Substitutions in a nanobody against the bacterial ribonuclease P protein component

The target was the protein component of bacterial ribonuclease P: MKTLILPKTLLLVKPWQYKKVYDQGKRVRGHNFTLIYLPNSTAGNKLGISIHGVRQAVCRNRIKRIIREFFRQHRDFIEPFSDVVVAVRPGFVPNSPQEVEAAVSALLARRKWAGKETDSGAVAMKVS

The starting nanobody, numbered sequentially along its chain, was: EVQLVESGGRLVRTGGSLRLSCAASGFTFSTYLMGWFRQAPGKEREVVAAISSRGWFAWHADSVKGRFTISRDNAKNTVYLQMNSLKPEDTAVYYCAARGADSYNDNGEIYWGQGTQVTVSS

This is the structural model for those sequences.
């Protein structure tokens, strides 16, 4: 496993970058967070974090640091390469990058396997 | 032609262990999300575990969490299911499944293997 340095060029920093993703991106809703992503023509995924309903700056900054560490370790989690906003709602309070990884993995697996199948094996699937 | 060939299913005693393998061909394995499903007689096919195209994300059904582990070897085009602490309730036909990992296409075809029987005796 290769650990990569997270260059600033892999972060969404400008408000217009966030607006573009919100306006045009695909939304995948999880428990107390949403992934919103829009294809880019760059050499990698770019991360933006939007935190809603968390009043204390210390709490917001901690959540951002944890999500950035998750992204540093898992840069290729959306395909093809996209601008990706992680929109956090109240109740999503990860204590480690591994908790972010678990939540994102559960969401993406549920998306791929639930509710759509071939003619001869189609069933609704539960992913816990 | 896409092919998924499961192997390793057999009769084991309660508390035993078993490793299933699924050899894949006919597609670019490293761009597919892989899964293990099972179907007991008279029951719906259910997801047991799934693993992302690069092996970075793995997740397991609550009924098997802590006992079963999915893994993949992209160099060998193979996905595995390590099954520990087996129970009679784990008796089922186990199926390997593949679906494209593209995050924008949730409607891709699911490819299925023919299945391998796992029987757990009391």
């Amino acid at each position: 496993m290769k650990t990569l340095i997270l260059p600033k060029t892999l972060l969404l920093v400008k408000p217009w970058q966030y607006k573009k993703v919100y306006d045009q991106g695909k939304r995948v809703r999880g428990h107390n967070f949403t992934l919103i992503y829009l294809p880019n023509s760059t050499a990698g995924n770019k991360l933006g974090i939007s935190i809603h309903g968390v009043r204390q700056a210390v709490c917001r900054n901690r959540i951002k640091r944890i999500i950035r560490e998750f992204f540093r370790q898992h840069r290729d989690f959306i395909e093809p390469f996209s601008d990706v906003v992680v929109a956090v709602r109240p109740g999503f309070v990860p204590n480690s990058p591994q908790e972010v990884e678990a939540a994102v993995s559960a969401l993406l697996a549920r998306r791929k396997w639930a509710g759509k199948e071939t003619d001869s094996g189609a069933v609704a699937m539960k992913v816990s | 032609e896409v092919q998924l060939v499961e192997s390793g299913g057999r009769l084991v005693r309660t508390g035993g262990s078993l490793r299933l393998s699924c050899a894949a061909s006919g597609f670019t394995f490293s761009t597919y999300l892989m899964g293990w499903f099972r179907q007991a007689p008279g029951k719906e096919r259910e997801v047991v575990a799934a693993i992302s195209s690069r092996g970075w994300f793995a997740w397991h059904a609550d009924s098997v969490k802590g006992r079963f582990t999915i893994s993949r070897d992209n160099a060998k085009n193979t996905v595995y299911l390590q099954m520990n602490s087996l129970k009679p309730e784990d008796t089922a036909v186990y199926y390997c499944a593949a679906r494209g990992a593209d995050s924008y296409n949730d409607n891709g075809e699911i490819y299925w293997g023919q299945g391998t029987q796992v029987t757990v005796s009391s």

Every structure and binding outcome here was computed, and none was measured.

Following R54N+F57Y in trial 1, the target was predicted to be bound less well than by the starting design, which remained the working design. Binder Arg54 had only grazed target Asp76 and Glu79, while binder Phe57 rested against target Phe70, Phe77 and Ser105. The variant could not be placed reliably. An added hydroxyl may suit that aromatic patch poorly, but neither substitution was tested alone.

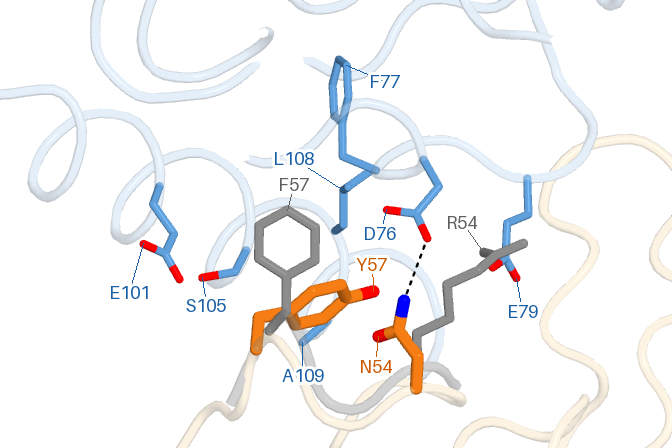
R54N+F57Y near target Asp76, Phe77, Glu79 and Ser105, with old side chains gray, new ones orange and target residues blue. The close-ups each come from a single predicted structure, whose polar contacts are dashed; a bond that most other predictions lack is treated as absent in the text.

With N107Y+I110A in place, trial 2 engaged the target less well in the prediction and was set aside. Binder Asn107 had touched target Lys116, and binder Ile110 had lain against target Trp113. No dependable pose emerged. Alanine would cover less of the tryptophan ring, although the new tyrosine could also have been responsible.

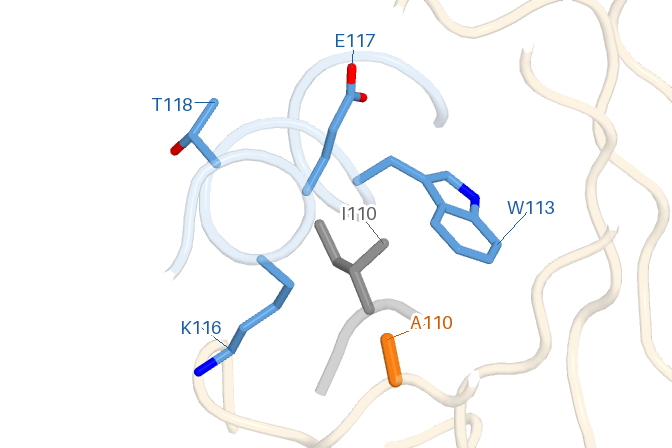
I110A beside target Trp113, Lys116, Glu117 and Thr118.

Trial 3 modified the binder through F57M, and its predicted affinity rose. Met57 kept the contacts with target Phe70, Phe77 and Ser105 and added His74, Glu101 and Val104. A flexible, nonpolar chain probably follows this surface better than a rigid ring. Elsewhere, binder Trp59 reached target Ala106, while binder Leu33 left target Trp113. F57M entered the working design.

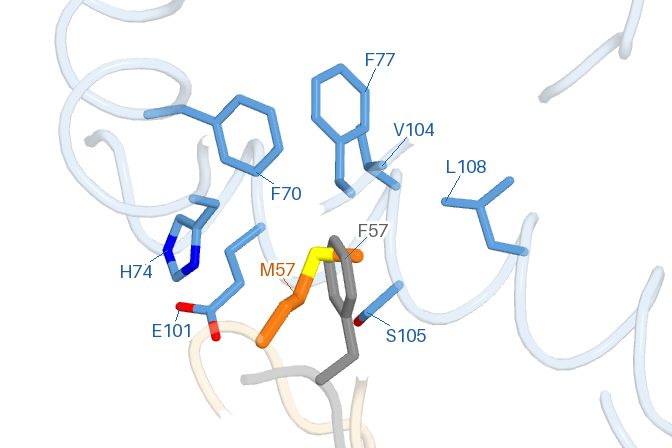
F57M among target Phe70, His74, Phe77, Glu101, Val104 and Ser105.

Variant D102K, in trial 4, showed a large loss in predicted affinity and was dropped. Binder Asp102 had hydrogen-bonded through its backbone to target Lys112, a contact that does not itself explain a side-chain preference. Repulsion between the two lysines is plausible, but there was no trustworthy pose to check.

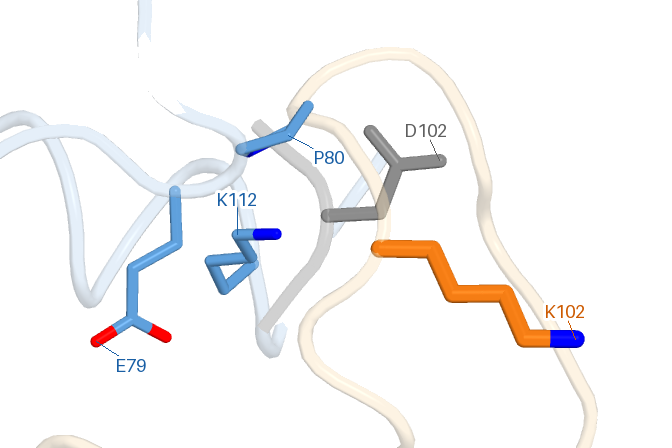
D102K near target Glu79, Pro80 and Lys112.

Against the working design, W59D in trial 5 was predicted to lose heavily on binding, and it was rejected. Binder Trp59 had covered Ser105, Ala106 and Ala109 on a target helix, and the variant's placement was uncertain. Such small residues leave room for a broad ring, which a short, charged aspartate probably cannot replace.

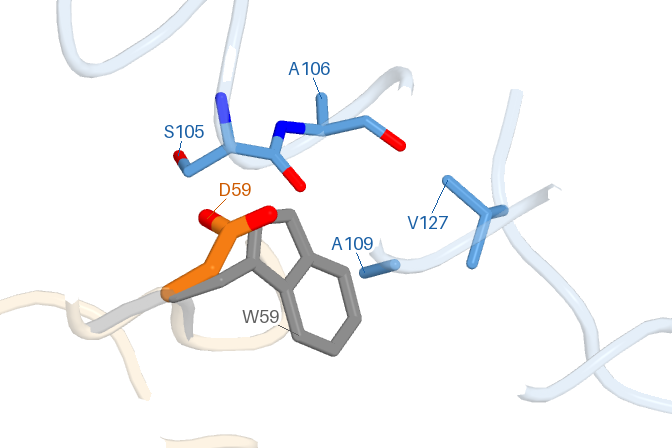
W59D, laid onto the earlier design's pose, beside target Ser105, Ala106 and Ala109.

After R99N in trial 6, the computed affinity was far lower, so arginine stayed. Binder Arg99 had hydrogen-bonded to the backbone of target Lys112 and lain against both that residue and Trp113. The variant gave no reliable complex. Asparagine can donate a hydrogen bond but is probably too short to do both jobs.

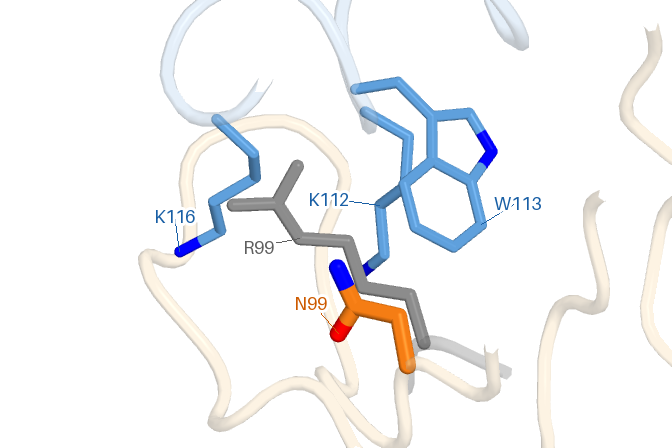
R99N near target Lys112, Trp113 and Lys116.

Following W56E+I110M in trial 7, the target was expected to be bound less well, and neither substitution was kept. Binder Trp56 had contacted target His74, Arg75 and Asp76, with a backbone hydrogen bond to His74. Glu56 touched only Asp76, bringing two negative charges together, while binder Met110 preserved the contact with target Trp113. The pose shifted: binder Arg54 gained a salt bridge to target Asp76, but binder Ser103 and Tyr104 lost hydrogen bonds to target Lys26 and Leu38, respectively. Repulsion may have contributed, though its effect was not isolated.

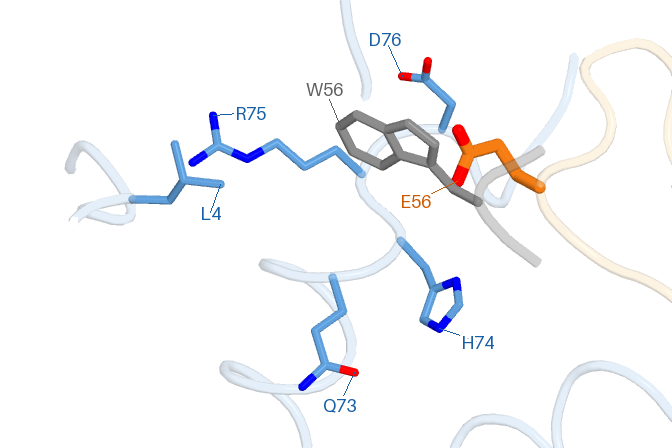
W56E beside target Gln73, His74, Arg75 and Asp76.

With Y104R in place, trial 8 engaged the target far less well in the model and was discarded. Binder Tyr104 had nestled among target Lys26, Tyr37, Leu38, Pro39 and Pro80, hydrogen-bonding to Ser82 and the Leu38 backbone. No convincing pose remained. Arginine presumably fitted the ring's site poorly and brought positive charge near target Lys26.

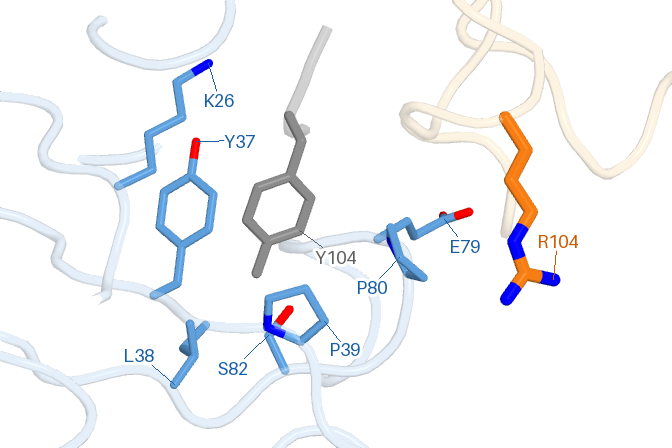
Y104R, laid onto the earlier design's pose, among target Lys26, Tyr37, Leu38, Pro39 and Pro80.

Trial 9 altered the binder through L33F+S103L, and its modelled affinity rose. In CDR1, Leu33 had touched only target Lys112, whereas Phe33 also reached Ala109 and Trp113. In CDR3, Leu103 gave up serine's side-chain hydrogen bond to the target Glu79 backbone but added contacts with target Leu108 and Lys112. Its backbone still bonded to target Tyr37 and Glu79, and exchanged Lys26 for Arg111. As the pose shifted, binder Arg54 formed a salt bridge with target Asp76. Fuller nonpolar packing may explain the gain, which belongs to the pair, and both were carried forward.

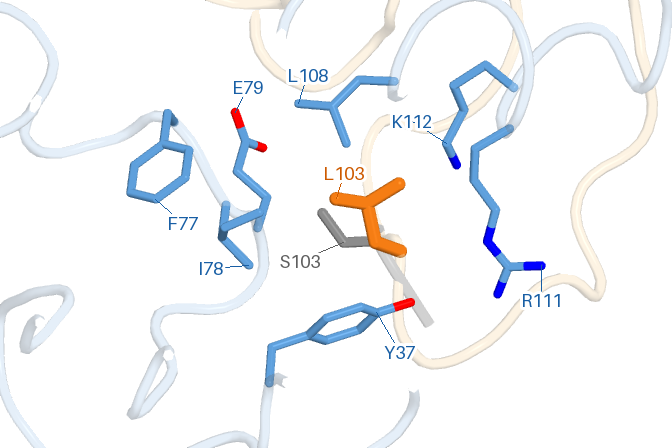
S103L among target Tyr37, Ile78, Glu79, Leu108, Arg111 and Lys112.

Variant R99W+D102I, in trial 10, showed a large loss in computed affinity and was not retained. Binder Arg99 and Asp102 had both hydrogen-bonded to target Lys112, while touching target Trp113 and Pro80, respectively. The variant's position was unresolved. Two bulky hydrophobic residues may have disrupted this polar stretch of CDR3.

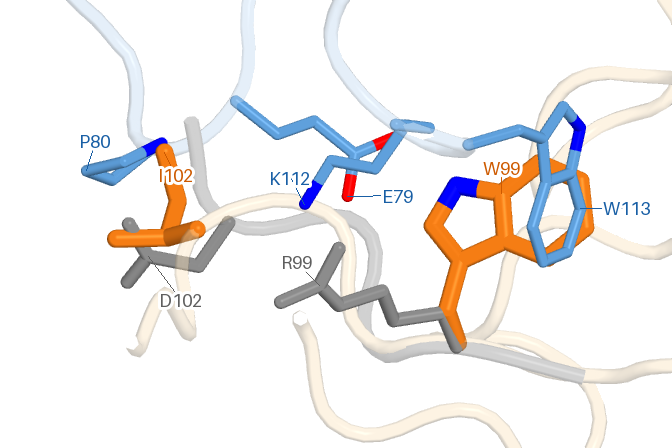
R99W+D102I, laid onto the earlier design's pose, near target Pro80, Lys112 and Trp113.

Against the working design, G35K+R99T in trial 11 was expected to bind far more weakly and was rejected. Binder Gly35 had scarcely reached target Trp113, against which binder Arg99 lay. No credible pose was found. Lysine may have crowded the site, and threonine lacks arginine's reach, but their shares cannot be separated.

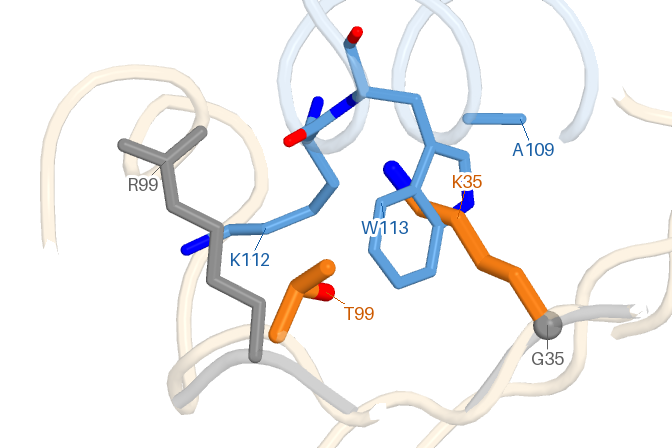
G35K+R99T, laid onto the earlier design's pose, near target Ala109, Lys112 and Trp113.

After A101E in trial 12, the predicted affinity was lower, and alanine stayed. Binder Glu101 still touched target Glu79 and even added a backbone hydrogen bond to target Lys112. The cost of placing two carboxylates together probably outweighed that bond.

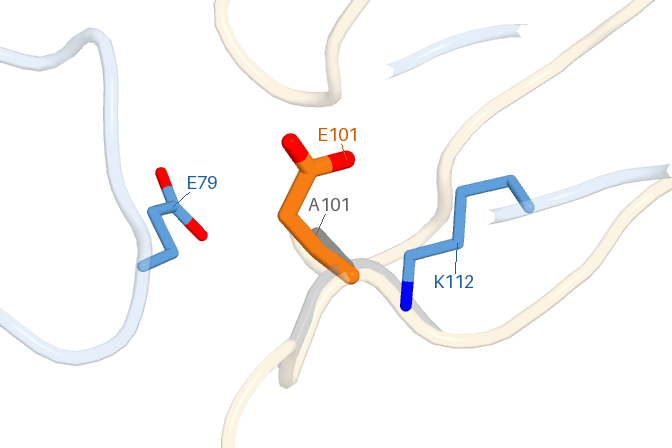
A101E beside target Glu79 and Lys112.

Following A98I in trial 13, the target was predicted to be bound far less well, leaving the working design unchanged. Binder Ala98 had merely brushed target Trp113, and the variant had no reliable placement, so the contacts do not explain the result. A branched side chain might distort the base of CDR3.

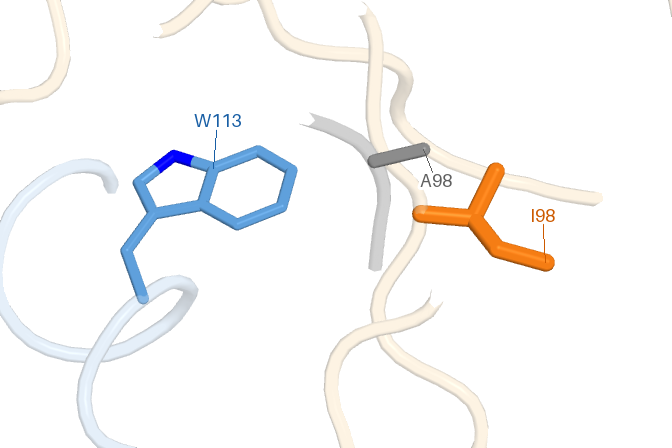
A98I near target Trp113.

With N105Y in place, trial 14 engaged the target better in the prediction. Binder Asn105 had no consistent target contact by this stage, whereas Tyr105 lay against target Pro39 and Pro80. The pose shifted, and binder Trp56 left target Asp76. Aromatic rings stack well on proline, which plausibly accounts for the gain. N105Y joined the working design.

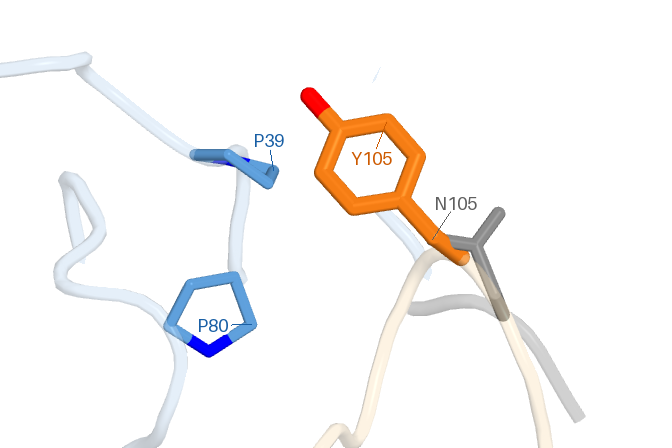
N105Y beside target Pro39 and Pro80.

Trial 15 changed CDR2 through G55S+W56P, and the computed affinity rose. Binder Gly55 had lacked a steady partner, but Ser55 hydrogen-bonded to target His74 and touched Asp76. Binder Trp56 had covered target Phe70, His74 and Phe77, whereas Pro56 only skimmed His74. Binder Met57 regained target Phe70 and His74 while leaving Ser105 and Leu108, and binder Arg54 came against target Glu79. The pair may have made room for methionine while adding a polar anchor, and both substitutions were kept.

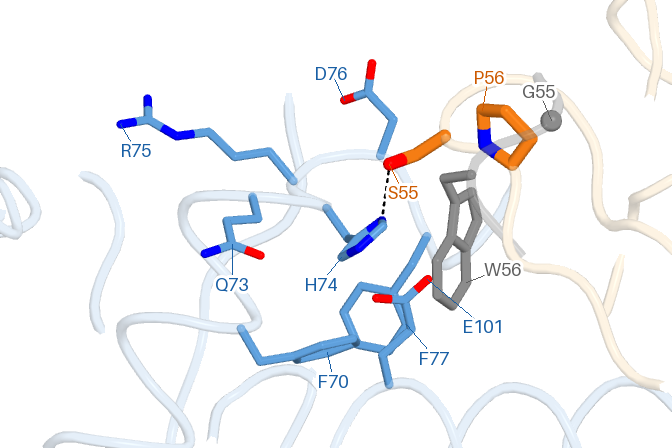
G55S+W56P near target Phe70, His74, Asp76 and Phe77.

Variant R54H+Y104I, in trial 16, showed a loss in predicted affinity and was dropped. Binder His54 touched target Asp76 but made a hydrogen bond to Glu79 where arginine had made a salt bridge. Binder Ile104 picked up target Pro80, yet lost tyrosine's hydrogen bond to the target Gln24 backbone and its packing against Lys26 and Leu38. Binder Phe33 also left target Trp113, and binder Tyr105 left target Pro39. Either substitution could have caused the decline.

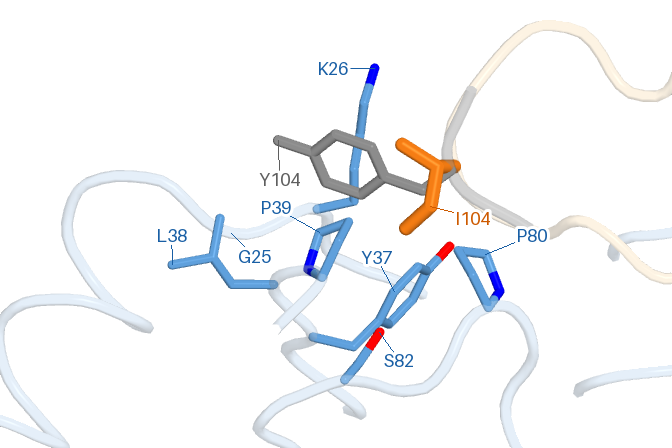
Y104I among target Lys26, Tyr37, Leu38, Pro39 and Pro80.

The best design overall carried L33F+G55S+W56P+F57M+S103L+N105Y. It had a confidently modelled interface and was predicted to bind far better than the starting design.

Its sequence was: EVQLVESGGRLVRTGGSLRLSCAASGFTFSTYFMGWFRQAPGKEREVVAAISSRSPMAWHADSVKGRFTISRDNAKNTVYLQMNSLKPEDTAVYYCAARGADLYYDNGEIYWGQGTQVTVSS

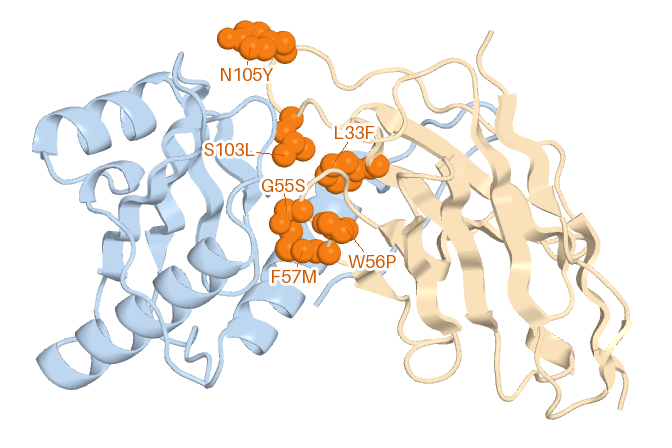
The whole final complex, with the target pale blue, the binder pale orange and side chains that differ from the start as orange spheres.

The predictions favored a binder that surrounded target Lys112 and Trp113, using arginine at 99, backbone hydrogen bonds from CDR3, and nonpolar side chains at 33 and 110. They favored flexible methionine at 57 against target Phe70 and Phe77, broad tryptophan at 59 over target Ala106 and Ala109, and tyrosines at 104 and 105 around target Pro39. Binder Phe33 with Leu103, and Ser55 with Pro56, were supported only as pairs. The predictions argued against acidic side chains beside target Glu79 and possibly Asp76, against aspartate at 59, lysine at 102 or arginine at 104, and against added bulk at 98. Every variant that replaced binder Arg99 was predicted to bind far worse.